# Fitting a helical minibinder to a bacterial dihydroorotate dehydrogenase

The surface this binder covers is a patchwork of loops, short helices and a stretch of strand, with hydrophobic side chains lying among charged ones. It belongs to a dihydroorotate dehydrogenase from Pseudomonadota, and the sequence used may be just one domain of that protein. The binder has 68 residues. All structures and binding outcomes here come from computation, and none has been measured.

Target sequence: MIYKLFKTPEWQALKADGTTLGAPIDRDDGYIHFSTADQVAETAAKHFAQAEGLWLIGVEDAAVADNLRWEESRGGAKFPHLYAPLRMDQVAWAQPLPLVDGAHDFPAGLT

Starting binder: QPPAGLSSEEAFRYYQRKYQAAFDLYKAVGDRSAELQRKYKRLLVMYRKAMAYYLQRIRAEREAALLQ

Predicted structure:
Amino acid sequence: MIYKLFKTPEWQALKADGTTLGAPIDRDDGYIHFSTADQVAETAAKHFAQAEGLWLIGVEDAAVADNLRWEESRGGAKFPHLYAPLRMDQVAWAQPLPLVDGAHDFPAGLT
Amino acid sequence: QPPAGLSSEEAFRYYQRKYQAAFDLYKAVGDRSAELQRKYKRLLVMYRKAMAYYLQRIRAEREAALLQ
């Protein structure tokens, strides 16, 4: 499972359109940035600090495998990059990601 | 460049095909040429922005039609 953090308008646009090219950074970089279970909390802390109105979007690797590349970012760790639009039918689940006591409250059991 | 007279949906699909072709080339190059990787990455960015533009137009046209 790979994870995307969307702001509420971005999530609403995906639902309304059936597809998305991602957040502004994803359009600028040429692919959609995802995180693993082990990466997503740091992504939230680093790039979405104190942000409200976030959605956590779960996507099965297999649903996007043909267009998924694992590429190094700064620090040498590999991150999943989706070289395609994300379709709504590729989303396994989505839920609000609340800010609780200054940190995002992730669900248990991310894999 | 797309042919003149395409609908927003047709233009979106045109740029999606261009994006996929650029991604296939980017994969095929791998790490053998930094210059070609940069070229294909620039194409990926350009075509993705075009797809985003036409996706927004499709939405606006749909919303305008609902007001009729």

At the start, the binder's first helix lays Tyr19, Phe23 and Tyr26 against the target's Tyr83, with the latter two also reaching its strand residue Arg69. The second helix runs past the target's Asp28 and Asp29, over its Leu21 and Arg27, and on to its Asp17, which pairs with the binder's Arg59 and Arg62. Each round makes one edit to the parent, meaning the best design so far, and is judged against it.

## The second helix over the target's Leu21 and Tyr31

Round 1 makes A52Y, and predicted affinity rises. The binder's Ala52 rests on the target's Leu21 and Arg27, and tyrosine keeps those partners. A ring can cover much more of a leucine and of an arginine's aliphatic stem than a methyl group can, so fuller packing is the likely gain. It comes despite losses nearby: the binder's Lys49 gives up its salt bridge to the target's Asp28, Val45 leaves the target's Asp29, and Leu55 leaves the target's Leu21. The Tyr52 design becomes the parent.

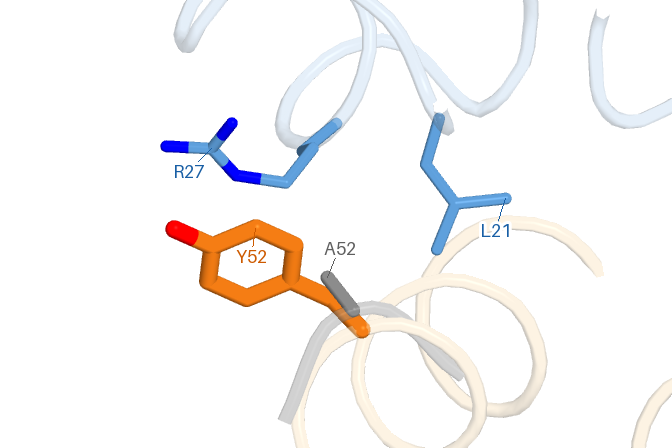
A52Y beside the target's Leu21 and Arg27, with the old side chain in gray, the new one in orange and target residues in blue. Each close-up shows one of several predicted models, with close polar atoms joined by dashes; only those that persist from model to model count as bonds in the text.

Round 2 tries K41R, and predicted binding is unchanged. The binder's Lys41 only grazes the target's Asp29, Tyr31 and Tyr83. Arginine brushes Glu71 as well but forms no salt bridge with either acid, which may be why the swap matters so little. The parent keeps its lysine.

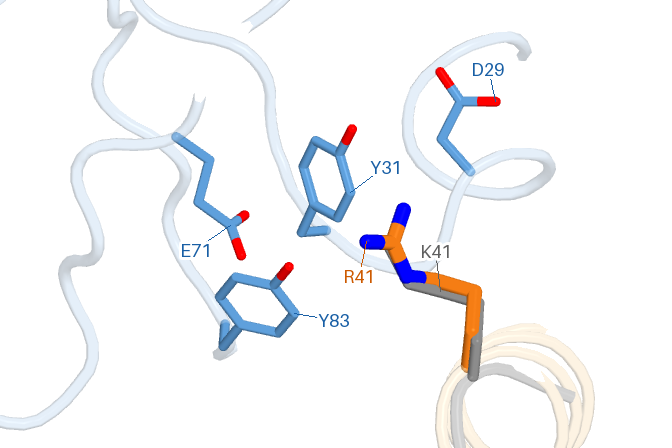
K41R with the target's Asp29, Tyr31, Glu71 and Tyr83.

In round 3, R48Y scores above the parent. The binder's Arg48 hydrogen-bonds to the backbone of the target's Leu21 and Ala84 and packs against Leu21, Gly30 and Tyr31. Tyrosine drops the Ala84 bond, keeps the rest and adds packing on the target's Arg27. Elsewhere, the binder's Val45 returns to the target's Asp29 and Met51 slips off the target's Leu21. One plausible reading is that a neutral residue suits this site better, since arginine is costly to strip of water and here has no acidic partner, with the target's Arg27 nearby. Tyr48 joins Tyr52 in the new parent.

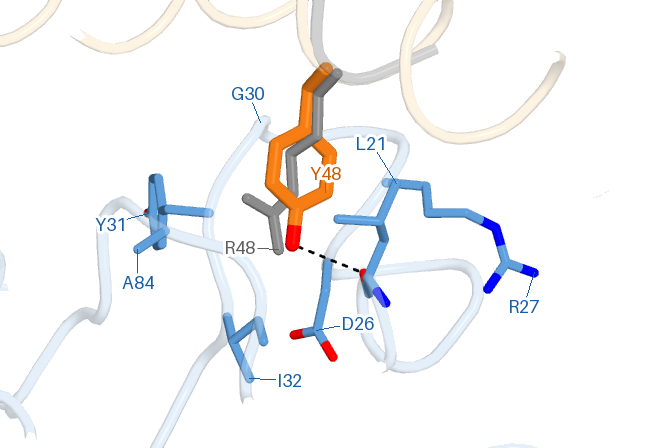
R48Y among the target's Leu21, Arg27, Gly30, Tyr31 and Ala84.

Round 4 brings Y52I, with no real change in predicted affinity. Isoleucine sits on the target's Leu21 and Arg27 as tyrosine does, and the binder's Met51 and Leu55 close in on that leucine, while its Arg59 drifts near the like charge of the target's Arg27. Position 52 apparently can do without a ring if it has some nonpolar bulk. Tyr52 stays.

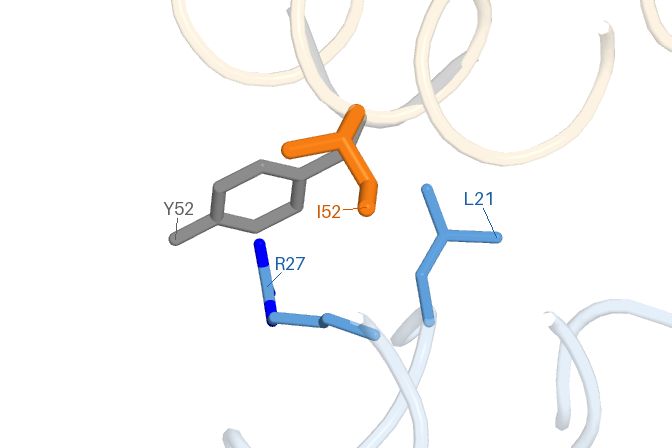
Y52I against the target's Leu21 and Arg27.

## The first helix over the target's Tyr83

Round 5 makes Y19R, and predicted affinity falls. The binder's Tyr19 hydrogen-bonds to the backbone of the target's Gly30 and packs against its Tyr83. Arginine preserves the hydrogen bond but loses the packing, and the binder's Tyr48 also comes away from the target's Tyr31. New contacts from the binder's Phe12 to the target's Leu21, and from Met51 to the target's Pro85, do not make up the difference. The ring's packing therefore seems to supply something the hydrogen bond alone cannot, though the added charge may also play a part. The edit is dropped.

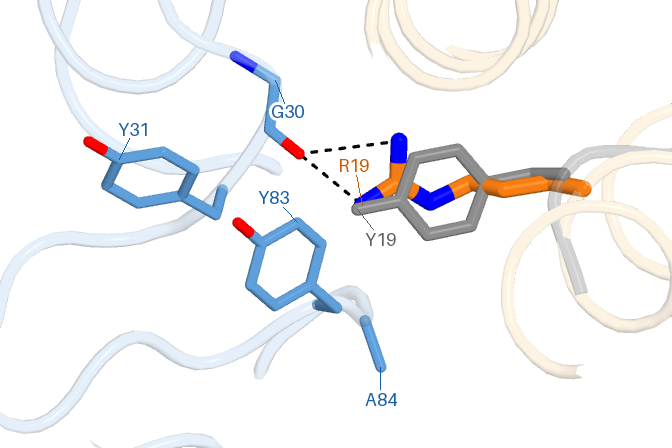
Y19R near the target's Gly30, Tyr31, Tyr83 and Ala84.

With Y26E in round 6, the design scores level with the parent. The binder's Tyr26 lies on the target's Arg69 and Tyr83 and hydrogen-bonds to its Glu71. Glutamate exchanges all of this for a salt bridge with Arg69. The ion pair may roughly repay the lost contacts, or the position may simply contribute little. The parent is kept.

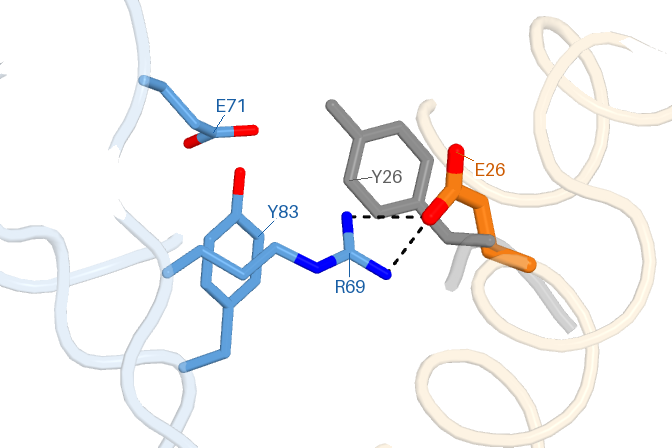
Y26E with the target's Arg69, Glu71 and Tyr83.

Round 7 puts Y26W at the same position and is expected neither to help nor to hurt. Tryptophan keeps the packing on the target's Arg69 and Tyr83 but lacks the bond to Glu71, and the binder's Lys27 now leans on that arginine too. As both replacements give up the Glu71 bond at no apparent cost, it looks dispensable. Tyr26 remains.

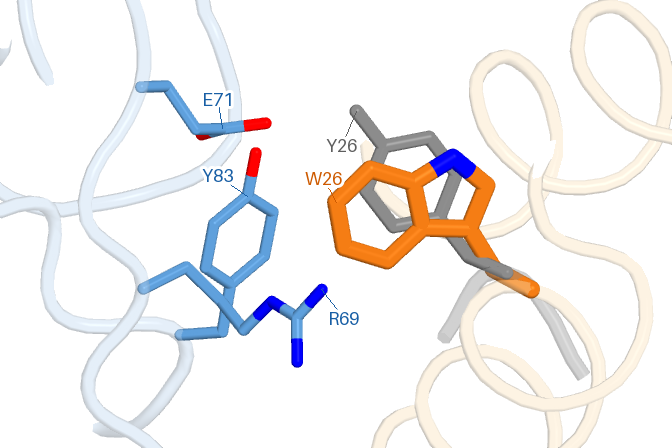
Y26W with the target's Arg69, Glu71 and Tyr83.

## Along the second helix, from the target's Asp29 to Thr19

Round 8 tests V45I, and the predicted effect is neutral. Both side chains rest against the target's Asp29. The extra carbon finds no new partner, as one might expect beside an acidic patch with little to offer a hydrophobic group, and the edit is not kept.

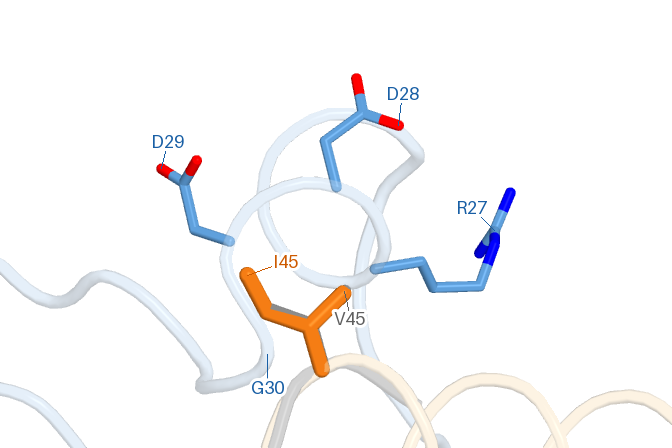
V45I beside the target's Arg27, Asp28, Asp29 and Gly30.

V45K, in round 9, also leaves predicted binding unchanged. A positive charge looks well suited to the target's Asp28 and Asp29, but the modelled lysine only packs on Asp29, as valine does. Being near an acid does not guarantee a salt bridge. The parent retains Val45.

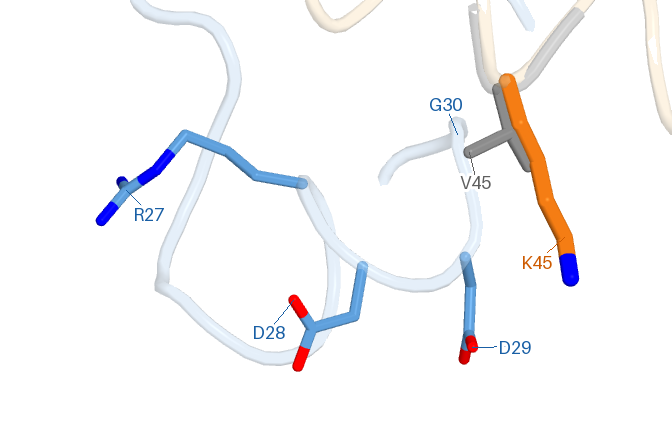
V45K beside the target's Arg27, Asp28, Asp29 and Gly30.

Round 10 makes L55I, and predicted affinity holds steady. In this parent the binder's Leu55 touches the target's Thr19, and isoleucine does the same without disturbing other contacts. The site seems indifferent to where the side chain branches, so leucine stays.

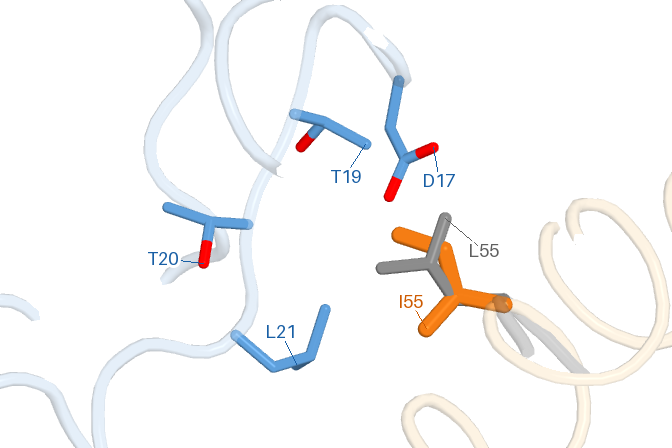
L55I near the target's Asp17, Thr19, Thr20 and Leu21.

## The patch around the target's Leu21 and Arg27

In round 11, Y52W scores about the same as the parent. The larger ring covers the target's Leu21 and Arg27, just as tyrosine does, and the binder's Leu55 regains its contact with that leucine. The benefit of size appears to level off once this patch is covered. Tryptophan is not adopted.

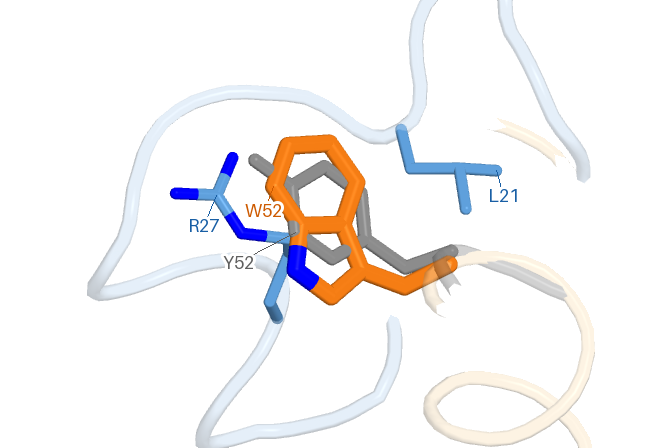
Y52W against the target's Leu21 and Arg27.

Round 12 tries Y48N, and predicted binding is essentially unchanged. Asparagine touches only the target's Gly30, giving up the hydrogen bond to the Leu21 backbone and the packing on Leu21, Arg27 and Tyr31. The binder's Met51 does move onto the target's Leu21, and Leu55 onto the target's Asp17, but the contacts do not readily explain why so large a loss is tolerated. The result suggests that round 3 owes more to removing arginine than to adding a ring. The parent keeps Tyr48.

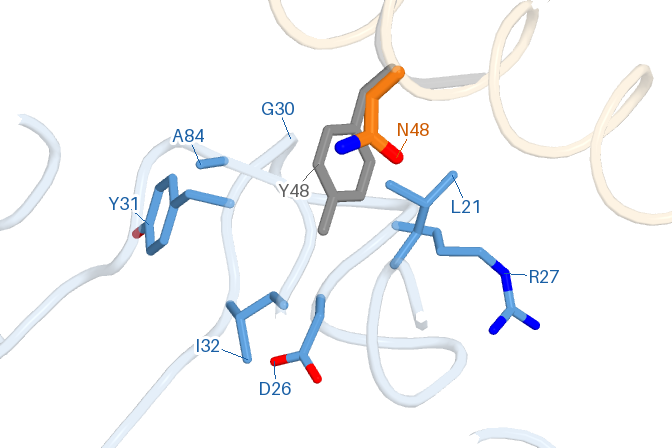
Y48N among the target's Leu21, Arg27, Gly30, Tyr31 and Ala84.

## Contacts with the target's Asp66, Asp29 and their surroundings

Round 13 makes K27R on the first helix, with no shift in predicted affinity. The binder's Lys27 hardly reaches the target's Asp66 and Arg69, whereas arginine hydrogen-bonds to the Asp66 backbone. A bond at the rim of an interface competes with water, which could explain the absence of a gain. Lys27 is retained.

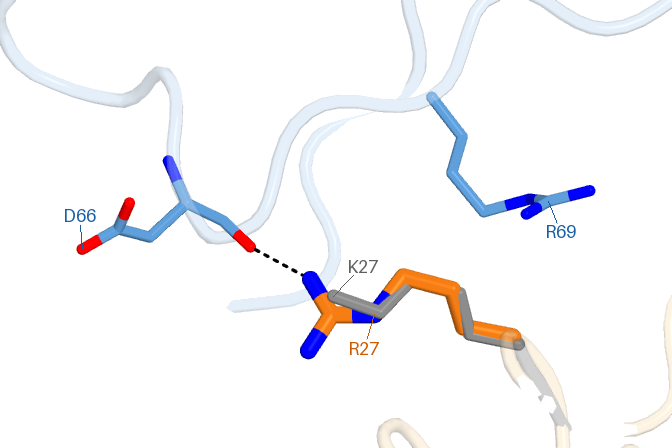
K27R near the target's Asp66 and Arg69.

Round 14 repeats K41R, now on the parent carrying Tyr48, and the predicted effect is again neutral. In this setting the binder's Lys41 hydrogen-bonds to the target's Tyr83. Arginine instead bonds to the backbone of the target's Asp29 and packs on its Tyr31. That looks like an even trade, and the parent stands.

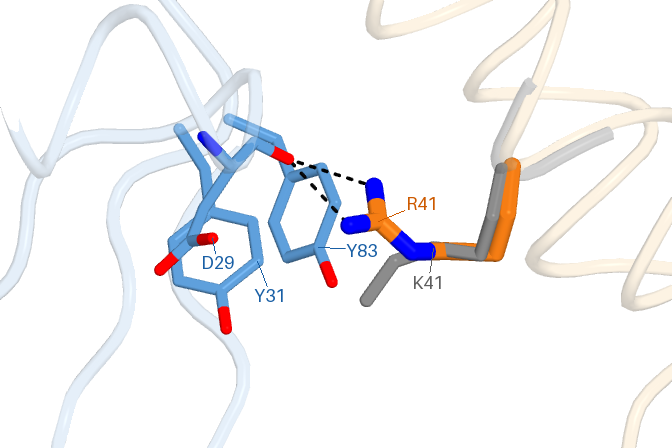
K41R with the target's Asp29, Tyr31 and Tyr83.

With Y52K in round 15, predicted binding is reduced. Lysine still lies along the target's Arg27, but it loses the target's Leu21 and brings its own positive charge close to the arginine's. The binder's Leu55 moves onto that leucine without rescuing the design. Repulsion and poorer nonpolar cover probably both contribute, and this edit cannot separate them. It is discarded.

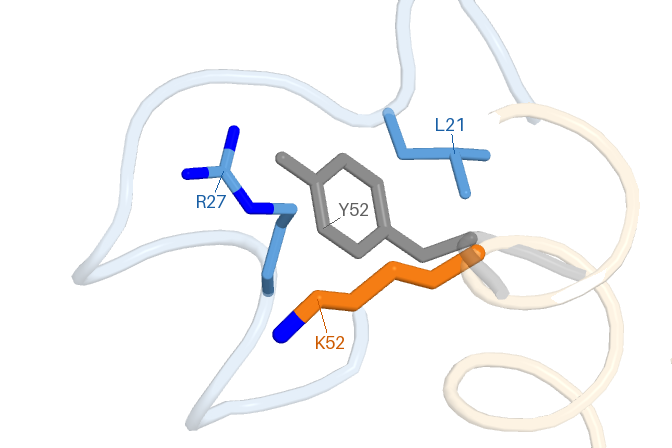
Y52K against the target's Leu21 and Arg27.

Round 16 shortens the binder's Lys27 with K27T, and the design scores on a par with the parent. Threonine no longer reaches the target's Asp66 and only skims its Arg69. Losing both length and charge without penalty suggests that the lysine does little at the interface. The parent is unaltered.

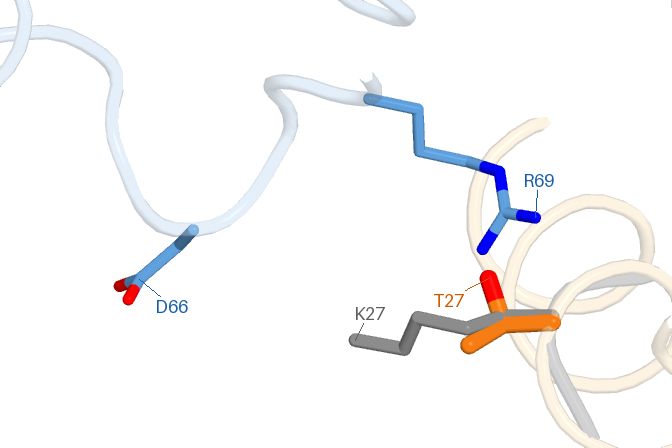
K27T near the target's Asp66 and Arg69.

In round 17, V45H leaves predicted affinity where it was. Histidine makes only glancing contact with the target's Asp28, Asp29 and Gly30, while the binder's Met51 picks up the target's Leu21. Valine's contact with the target's Asp29 has disappeared in favorable, neutral and unfavorable rounds alike, so it probably counts for little. The edit is set aside.

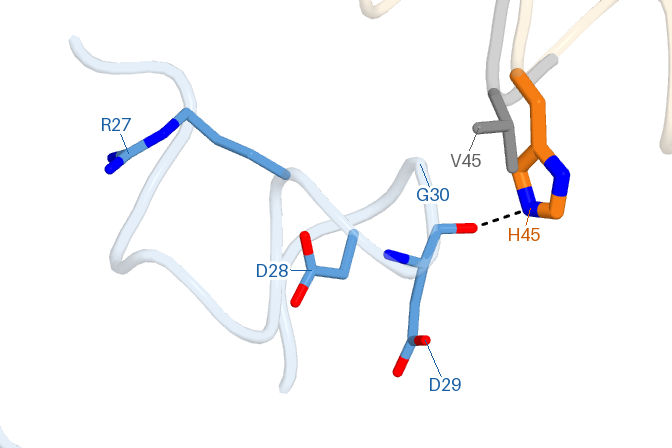
V45H beside the target's Arg27, Asp28, Asp29 and Gly30.

Round 18 makes Y52H, which is expected to make no appreciable difference. Histidine keeps the packing on the target's Leu21 and Arg27. The binder's Tyr48 shifts its backbone hydrogen bond from the target's Leu21 to Ala84, where it now also packs, and Met51 settles on the leucine. A smaller, more polar ring seems adequate, presumably because it still spans the patch and is mostly uncharged at neutral pH. Tyr52 is kept.

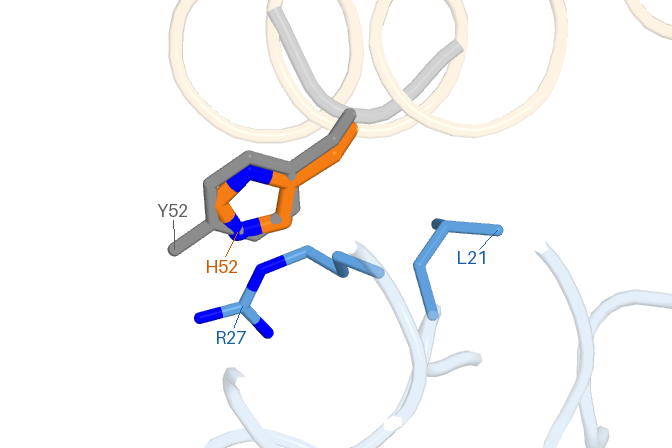
Y52H against the target's Leu21 and Arg27.

Round 19 tries K27Q, and predicted binding is unchanged. Glutamine has the same faint contact with the target's Asp66 and Arg69 as lysine, consistent with a position on the fringe of the interface. It is not carried forward.

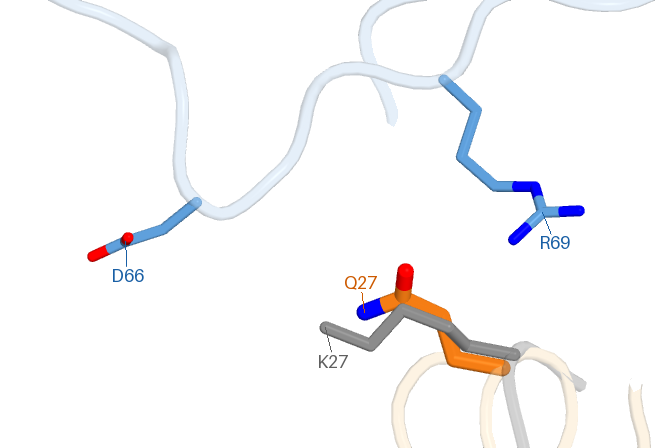
K27Q near the target's Asp66 and Arg69.

## The complex as a whole

The best design is the one from round 3, carrying A52Y and R48Y. Its predicted binding is far better than that of the starting design, and its interface is modelled with confidence.

Final binder: QPPAGLSSEEAFRYYQRKYQAAFDLYKAVGDRSAELQRKYKRLLVMYYKAMYYYLQRIRAEREAALLQ

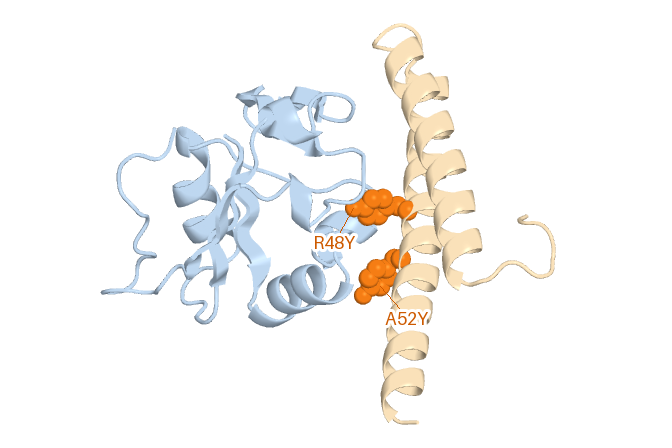
The whole final complex, with the target in pale blue, the binder in pale orange and the side chains that differ from the start as orange spheres.

## What this target wants from a binder

The predictions favor a substantial, uncharged side chain at binder position 52, covering the target's Leu21 and Arg27. Tyrosine, isoleucine, tryptophan and histidine serve about equally, while alanine and lysine do less well. At position 48 they favor a neutral residue over arginine: tyrosine makes the fuller set of contacts, but asparagine scores alike. At position 19 they favor keeping tyrosine, which both packs on the target's Tyr83 and bonds to its Gly30 backbone, although arginine is the only alternative tested.

The binder's Phe23 and Leu44 also pack on the target's Tyr83, its Gln20 hydrogen-bonds to the target's Asn67, and its Arg59 and Arg62 form salt bridges with the target's Asp17. None of these is edited, so their importance is untested. Binder positions 26, 27, 41, 45 and 55 tolerate every replacement tried without a predicted gain, even when a new hydrogen bond or salt bridge appears.

The clearest thing to avoid is a positive side chain at binder position 19, 48 or 52. Although the target has many acidic residues, the predictions favor meeting the surface around its Leu21, Arg27, Gly30 and Tyr83 with neutral side chains.